Designing an antibody Fv against a Eubacteriales protein

The target is the large polyvalent protein associated domain-containing protein from Eubacteriales.

Target sequence: MKLEYITPVVGTVYRNRNGNLYLCTSVEKRPMPCETTATFQRIPDGWTLTAHGIMQYESDEEIVWGYSVNGHWPPLA

Starting Fv, with VH and VL each numbered sequentially: VH: QVQLVQSGAEVKKPGASVKVSCKAFGYTFTDYQMHWVRQAPGQGLEWVGWIVPQTGLIRYAQKFQGRVTMTRDTSISTAYMELSRLRSDDTAVYYCARIELINPYTGLDYWGQGTMVTVSS VL: DIQMTQSPSSVSASVGDRVTIACQASQSVRRRLNWYQQRPGKAPQLLIYKASRLQSGVPSRFSGSGSGTDFTLTINSLQPEDFATYYCQQSQSDRYTFGGGTKLEIK

Here is the predicted structure of the unmutated complex.
Amino acid sequence: MKLEYITPVVGTVYRNRNGNLYLCTSVEKRPMPCETTATFQRIPDGWTLTAHGIMQYESDEEIVWGYSVNGHWPPLA
Amino acid sequence: QVQLVQSGAEVKKPGASVKVSCKAFGYTFTDYQMHWVRQAPGQGLEWVGWIVPQTGLIRYAQKFQGRVTMTRDTSISTAYMELSRLRSDDTAVYYCARIELINPYTGLDYWGQGTMVTVSS
Amino acid sequence: DIQMTQSPSSVSASVGDRVTIACQASQSVRRRLNWYQQRPGKAPQLLIYKASRLQSGVPSRFSGSGSGTDFTLTINSLQPEDFATYYCQQSQSDRYTFGGGTKLEIK
């Protein structure tokens, strides 16, 4: 099945191939989709990361990314 | 039996604020993003903004930035839109509408009945 | 923001006709393009999402096509209940925008 680079949409939840759900909270769009970065917040625990090179499977629309950085827990309320 | 039920019509004077509510029935409120869309009489649809109920994350159309506030109360499955410093060209029907948070990207599949807001002196 | 331009702004057609409505985006929205029908006095209803996928309960005479910047809604064999205004809307941006609408009048 085809795997494509995508630009995630802020406010959308994606299922990652790793089995977790991620809310897209920000995107830095680049002219080439492979260079686009996005910040994701894992549901329900809030683990936050910045993903690089976000790709999506056409068949089930699950995502993967090339790598991620800046993983952290968000500040407590 | 998904249903979005909005608060009743409002008549306001210029400079006032209005707060419209949208109560969700028949689905898990926090699984969906809530949008607000308005339509002036005889005019097209105009997107106002959205809120993610679980987190409170928001986005507003630029023309409303600074005048609109979207909130929610998840304990009663209700979204709110407040528009301040009203002017006559804010006269419109205001709709709430939902969209699935989880991919795939569907559209705004259920809409409230609309709330008429009339701004006149 | 991504501007959405619909054409024509209105169209008159007869029952049984094939009607085509165009929608053009100011920049690529890939396939994140939805179509809505609004009957007079009613809230809009979703017809098509992701450019070409029919919403549940929508008759097969409706179809959507396109990707990138140019999109088309087609109604084959127009029925009396299809008298309405049709809107396109992009969800590529986190700030949605609607087209100006196309009013379909039945002769």

All structures and binding outcomes here are computed predictions, and none has been measured in an experiment.

1. What happens when VH Tyr105Asp and VL Asp94Pro are made together? Computed binding drops sharply from the starting design, which remains the baseline. VH Tyr105 in CDR-H3 only grazes target Tyr14 and Gln56, while VL Asp94 in CDR-L3 rests against target Val10. The variant has no reliably predicted binding position. Trading a ring for a charge could be costly, as could constraining a loop with proline, but the effects cannot be separated.

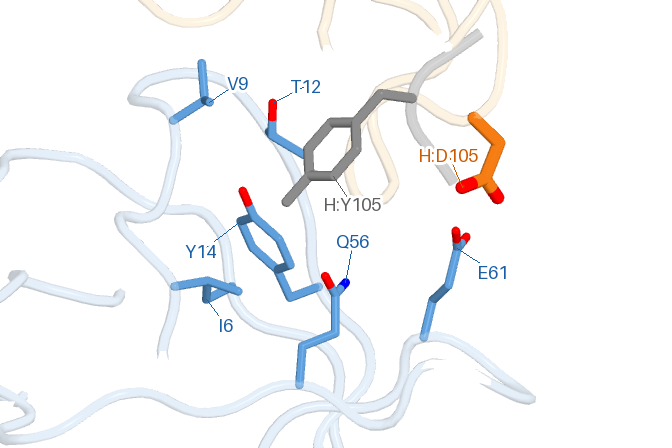
VH Tyr105Asp is overlaid on the baseline pose, with the old side chain gray, the new one orange, and target residues including Tyr14 and Gln56 blue. Dashes in these pictures mark polar contacts in a single prediction; a bond that most other predictions lack is treated as absent in the text.

2. How does VH Gln33Tyr fare in CDR-H1? It is strongly disfavored by the calculation. The baseline glutamine hydrogen-bonds to the backbone of target Gly11, whereas the tyrosine variant cannot be placed with confidence. A long, rigid ring probably cannot put its polar group where the flexible amide sits.

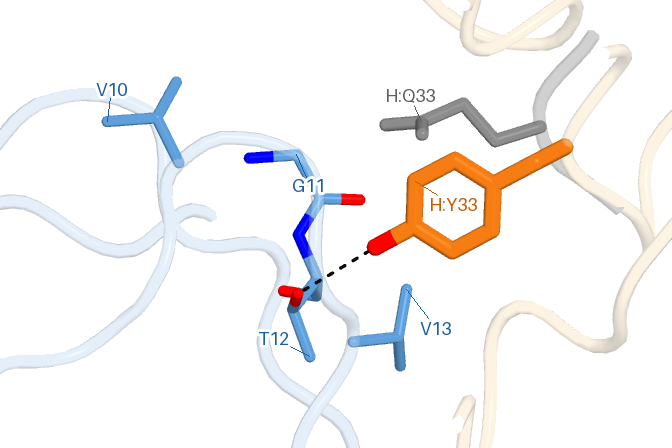
VH Gln33Tyr is shown with target Val10, Gly11, Thr12 and Val13.

3. What does VH Arg59Ile do in CDR-H2? The predicted effect is strongly negative. Arginine merely brushes target Val10, yet with isoleucine the arrangement of the complex becomes uncertain. So faint a contact does not explain so large a loss.

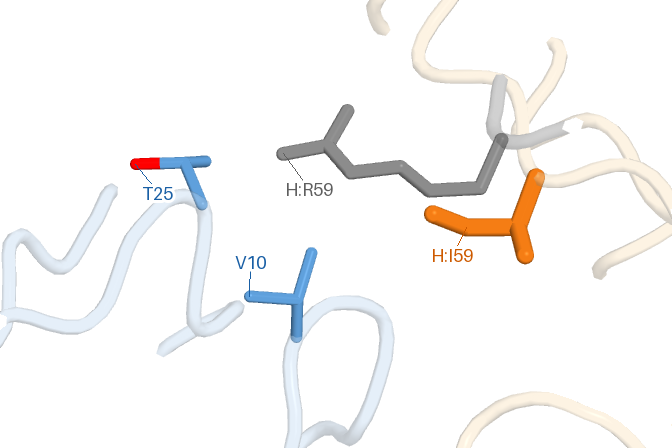
VH Arg59Ile appears with target Val10 and Thr25.

4. What comes of exchanging aromatic rings with VH Trp50Phe? Computed binding goes far down. This CDR-H2 tryptophan lies against Val10 and Gly11 on a target strand, and no dependable pose emerges with phenylalanine. Because glycine leaves the backbone exposed, a broad indole may cover this surface better than a smaller ring can.

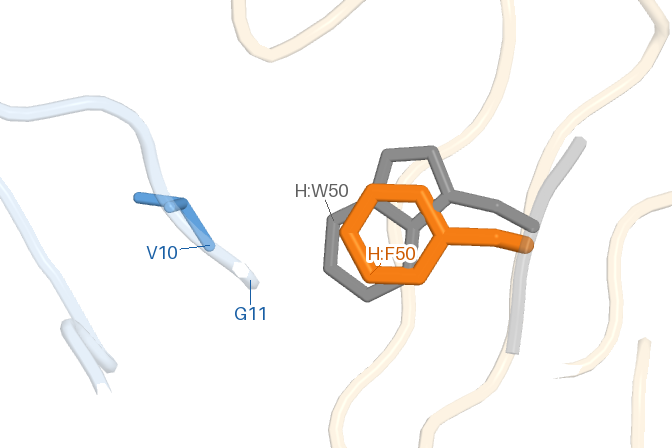
VH Trp50Phe is drawn beside target Val10 and Gly11.

5. How does VH Leu101Gln with VL Gln92Tyr compare with the baseline? The pair is inferior by the score. VH Leu101 in CDR-H3 packs against target Val13 and shares a backbone hydrogen bond with it, while VL Gln92 in CDR-L3 scarcely reaches target Val9. The variant's contacts are too uncertain to read. A polar amide may suit valine less well than leucine does, though the VL substitution could also contribute.

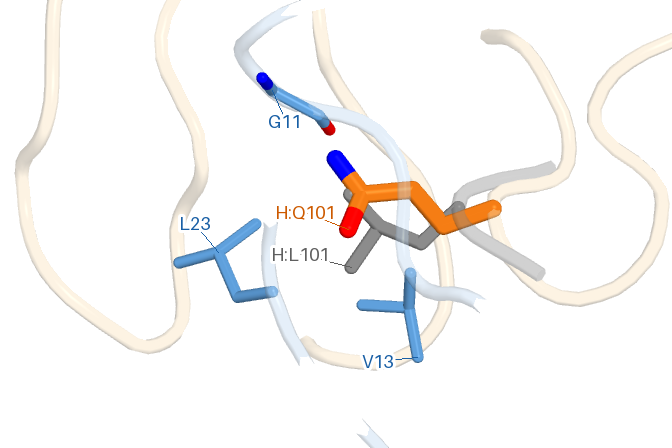
VH Leu101Gln is laid onto the baseline pose with target Gly11, Val13 and Leu23.

6. What about VH Leu101Thr alone? It is predicted to be damaging. Threonine could in principle keep leucine's backbone bond to target Val13, but the variant has no convincing placement. This suggests that the side chain matters too, with a shorter, more polar one offering the valine less nonpolar surface.

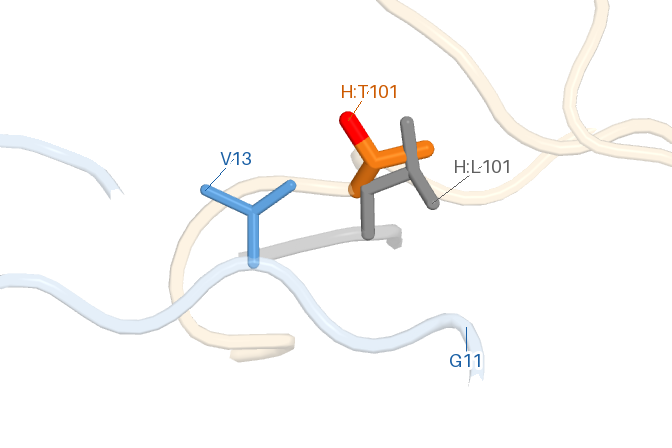
VH Leu101Thr is shown with target Gly11 and Val13.

7. Where do VH Arg59Trp and VL Ser91Ile take the design? Computed binding falls steeply. In the baseline, VH Arg59 has only a glancing contact with target Val10, and VL Ser91 in CDR-L3 makes no lasting target contact. The variant's pose is unresolved, so the contacts offer little explanation. Both variants that remove this arginine fare badly, hinting at a role for its charge or in supporting nearby residues.

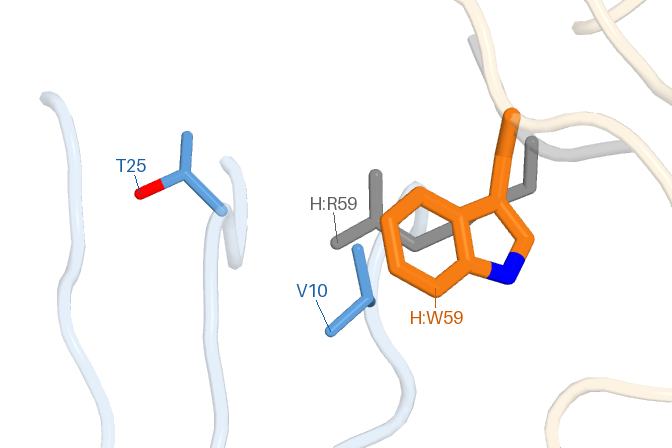
VH Arg59Trp is superimposed on the baseline pose with target Val10 and Thr25.

8. What is the effect of VH Val52Asn plus VH Thr55Ile? The calculation heavily disfavors the combination. Both original CDR-H2 residues sit against target Leu23, and the altered loop yields no trustworthy complex. Asparagine may be too polar for this patch, or isoleucine may crowd it, but neither is tested alone.

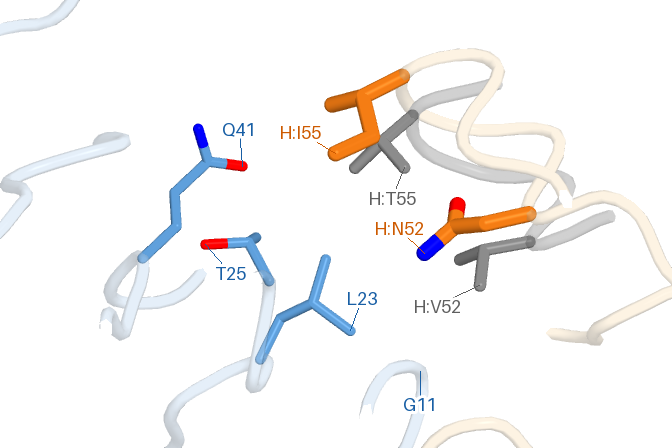
VH Val52Asn and VH Thr55Ile appear with target Gly11, Leu23, Thr25 and Gln41.

9. How do VH Val52Tyr and VH Leu101Asn perform together? They are far inferior by the score, and the starting design is still the baseline. The original side chains meet target Leu23 and Val13, respectively, while their replacements cannot be located reliably. Extra bulk at VH 52 and polarity at VH 101 are both plausible causes.

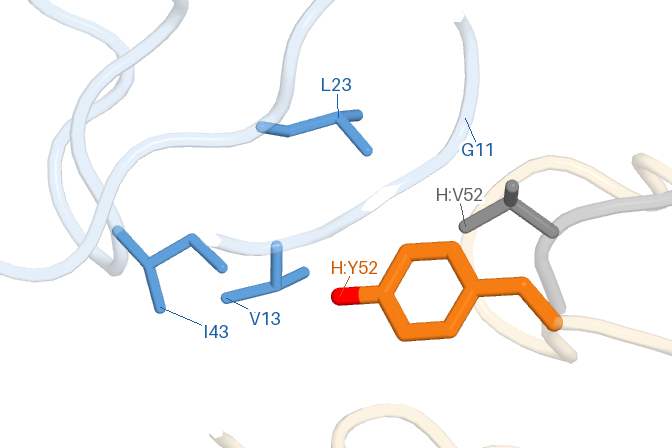
VH Val52Tyr is drawn with target Gly11, Val13, Leu23 and Ile43.

10. What follows from VH Pro104Thr in CDR-H3? Computed binding goes up, and this variant becomes the baseline. Neither proline nor threonine touches the target steadily here, although VH Leu57 gains packing against target Leu23. Removing proline frees the backbone and restores an amide hydrogen, which may let the Fv settle differently. The local contacts alone do not explain the gain.

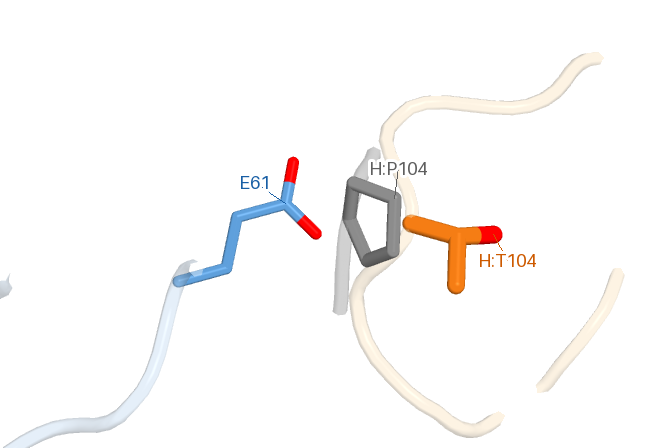
VH Pro104Thr is shown with target Glu61.

11. How does this baseline respond to VH Leu57Tyr? The substitution is predicted to be severely damaging and is dropped. The CDR-H2 leucine nestles against target Leu23 and Thr25, but tyrosine leaves the binding position in doubt. Its longer, flat side chain may not fit the space beside this strand.

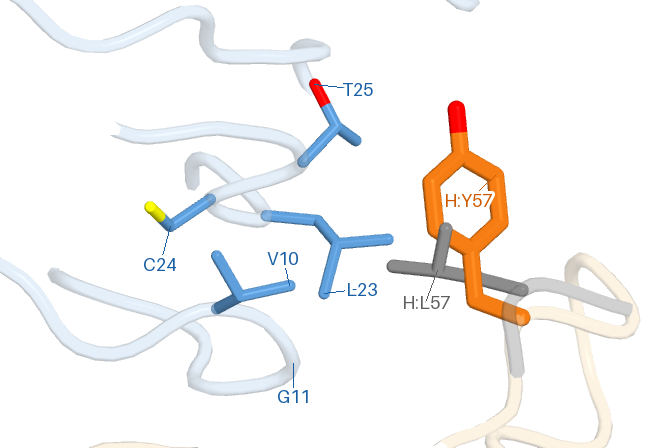
VH Leu57Tyr appears with target residues including Leu23, Cys24 and Thr25.

12. What does the calculation make of VH Trp50Asp? It strongly disfavors the variant. Tryptophan covers target Val10 and Gly11, while aspartate gives no well-defined complex. A small, charged group is a poor match for nonpolar surface. Since phenylalanine also loses, the indole's size and shape probably matter beyond hydrophobicity alone.

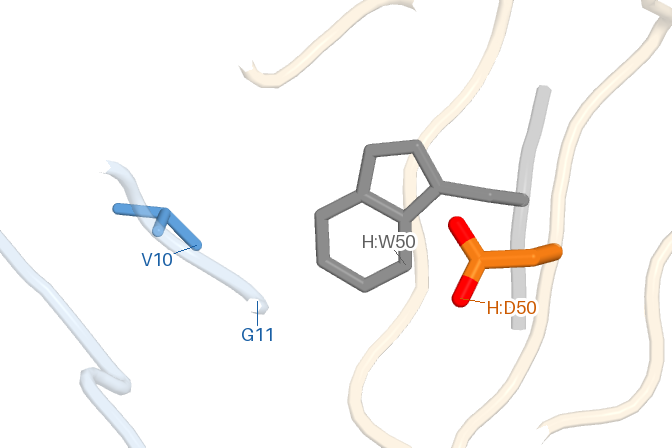
VH Trp50Asp is drawn with target Val10 and Gly11.

13. What results from VH Gln54Leu in CDR-H2? It is predicted to be advantageous and joins VH Thr104 in the baseline. Glutamine only skims target Ile43, whereas leucine packs against it. This pairing of nonpolar side chains plausibly supplies the gain, even though VH Val52 and VH Leu57 both lose their packing with target Leu23.

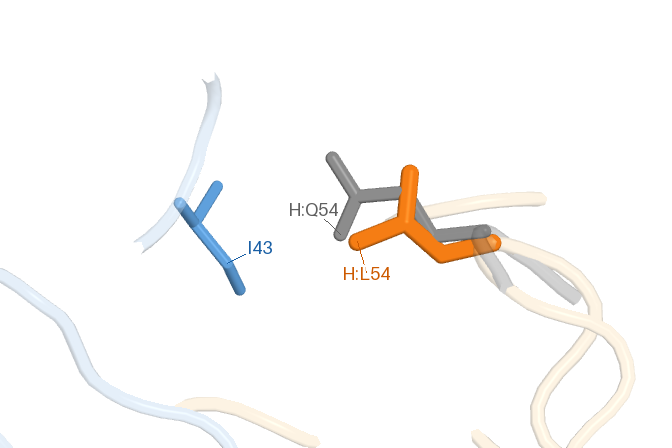
VH Gln54Leu is shown beside target Ile43.

14. How does VH Leu57Phe turn out? Computed binding goes down sharply, so leucine stays. In this baseline it leans on target Thr25, and the phenylalanine variant has no credible pose. With tyrosine also disfavored, the likely difficulty is the bulk or shape of the ring, since omitting the hydroxyl brings no rescue.

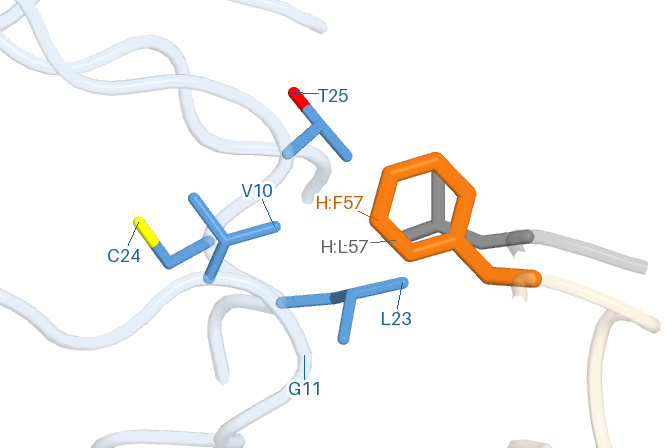
VH Leu57Phe is drawn with target residues including Leu23 and Thr25.

15. What happens with VH Leu101Ile and VL Gln55Lys together? The predicted effect is positive, and both are kept. Like leucine, isoleucine packs against target Val13 and makes the backbone hydrogen bond. VL 55, in CDR-L2, has no persistent target contact before or after. Elsewhere, VH Thr104 gains a hydrogen bond and packing with target Thr12, and VH Tyr105 gains a hydrogen bond to target Glu61. Isoleucine's branching might reposition CDR-H3, or lysine's charge might act indirectly, but neither substitution can be credited alone.

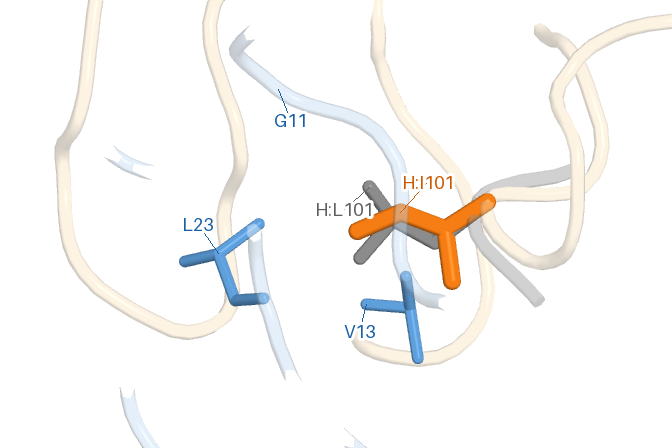
VH Leu101Ile appears with target Gly11, Val13 and Leu23.

The best design overall carries VH Gln54Leu, VH Leu101Ile, VH Pro104Thr and VL Gln55Lys. It is far superior to the start by the score, and its interface is predicted with confidence.

Final sequences: VH: QVQLVQSGAEVKKPGASVKVSCKAFGYTFTDYQMHWVRQAPGQGLEWVGWIVPLTGLIRYAQKFQGRVTMTRDTSISTAYMELSRLRSDDTAVYYCARIEIINTYTGLDYWGQGTMVTVSS VL: DIQMTQSPSSVSASVGDRVTIACQASQSVRRRLNWYQQRPGKAPQLLIYKASRLKSGVPSRFSGSGSGTDFTLTINSLQPEDFATYYCQQSQSDRYTFGGGTKLEIK

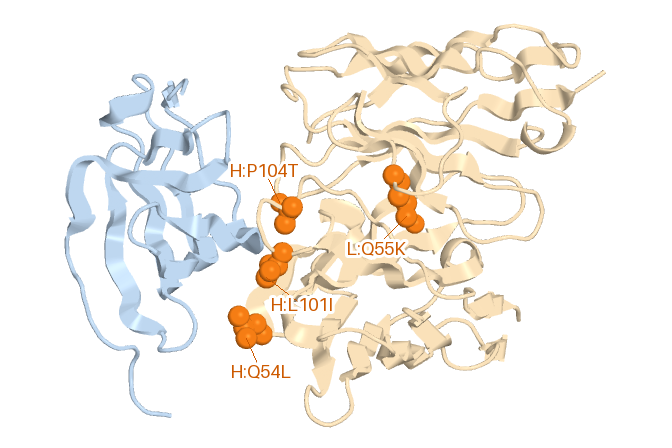
The final complex shows the target in pale blue and the Fv in pale orange, with side chains that differ from the start as orange spheres.

For this target, the predictions favor a binder that closely follows the strand from Val10 to Val13. VH Trp50 supplies a broad ring over target Val10 and Gly11, VH Gln33 offers an amide to the Gly11 backbone, and VH Val52 now rests against that glycine. VH Ile101 and Ile102 provide aliphatic surface for target Val13, which also hydrogen-bonds to the backbones of VH Ile101 and Asn103. Threonine is favored over proline at VH 104, where it ultimately engages target Thr12.

Around this strand, the favored design places modestly sized side chains from CDR-H2: VH Leu54 on target Ile43, VH Thr55 on target Leu23, and VH Leu57 on target Thr25. Positive charges meet the acidic residues, with salt bridges from VL Arg30 to target Glu4 and from VL Lys50 to target Glu61, although no variant tests them. VH Tyr105 also bonds to that glutamate, and VL Asp94 contacts target Val10.

The predictions argue against shrinking VH Trp50, putting tyrosine at VH 33 or an aromatic ring at VH 57, and making VH 101 polar. They also favor keeping VH Arg59, despite its slight contact. Changes at VH 52, 55 and 105 and at VL 91, 92 and 94 call for caution, but are disfavored only in combinations, so their individual costs remain unknown.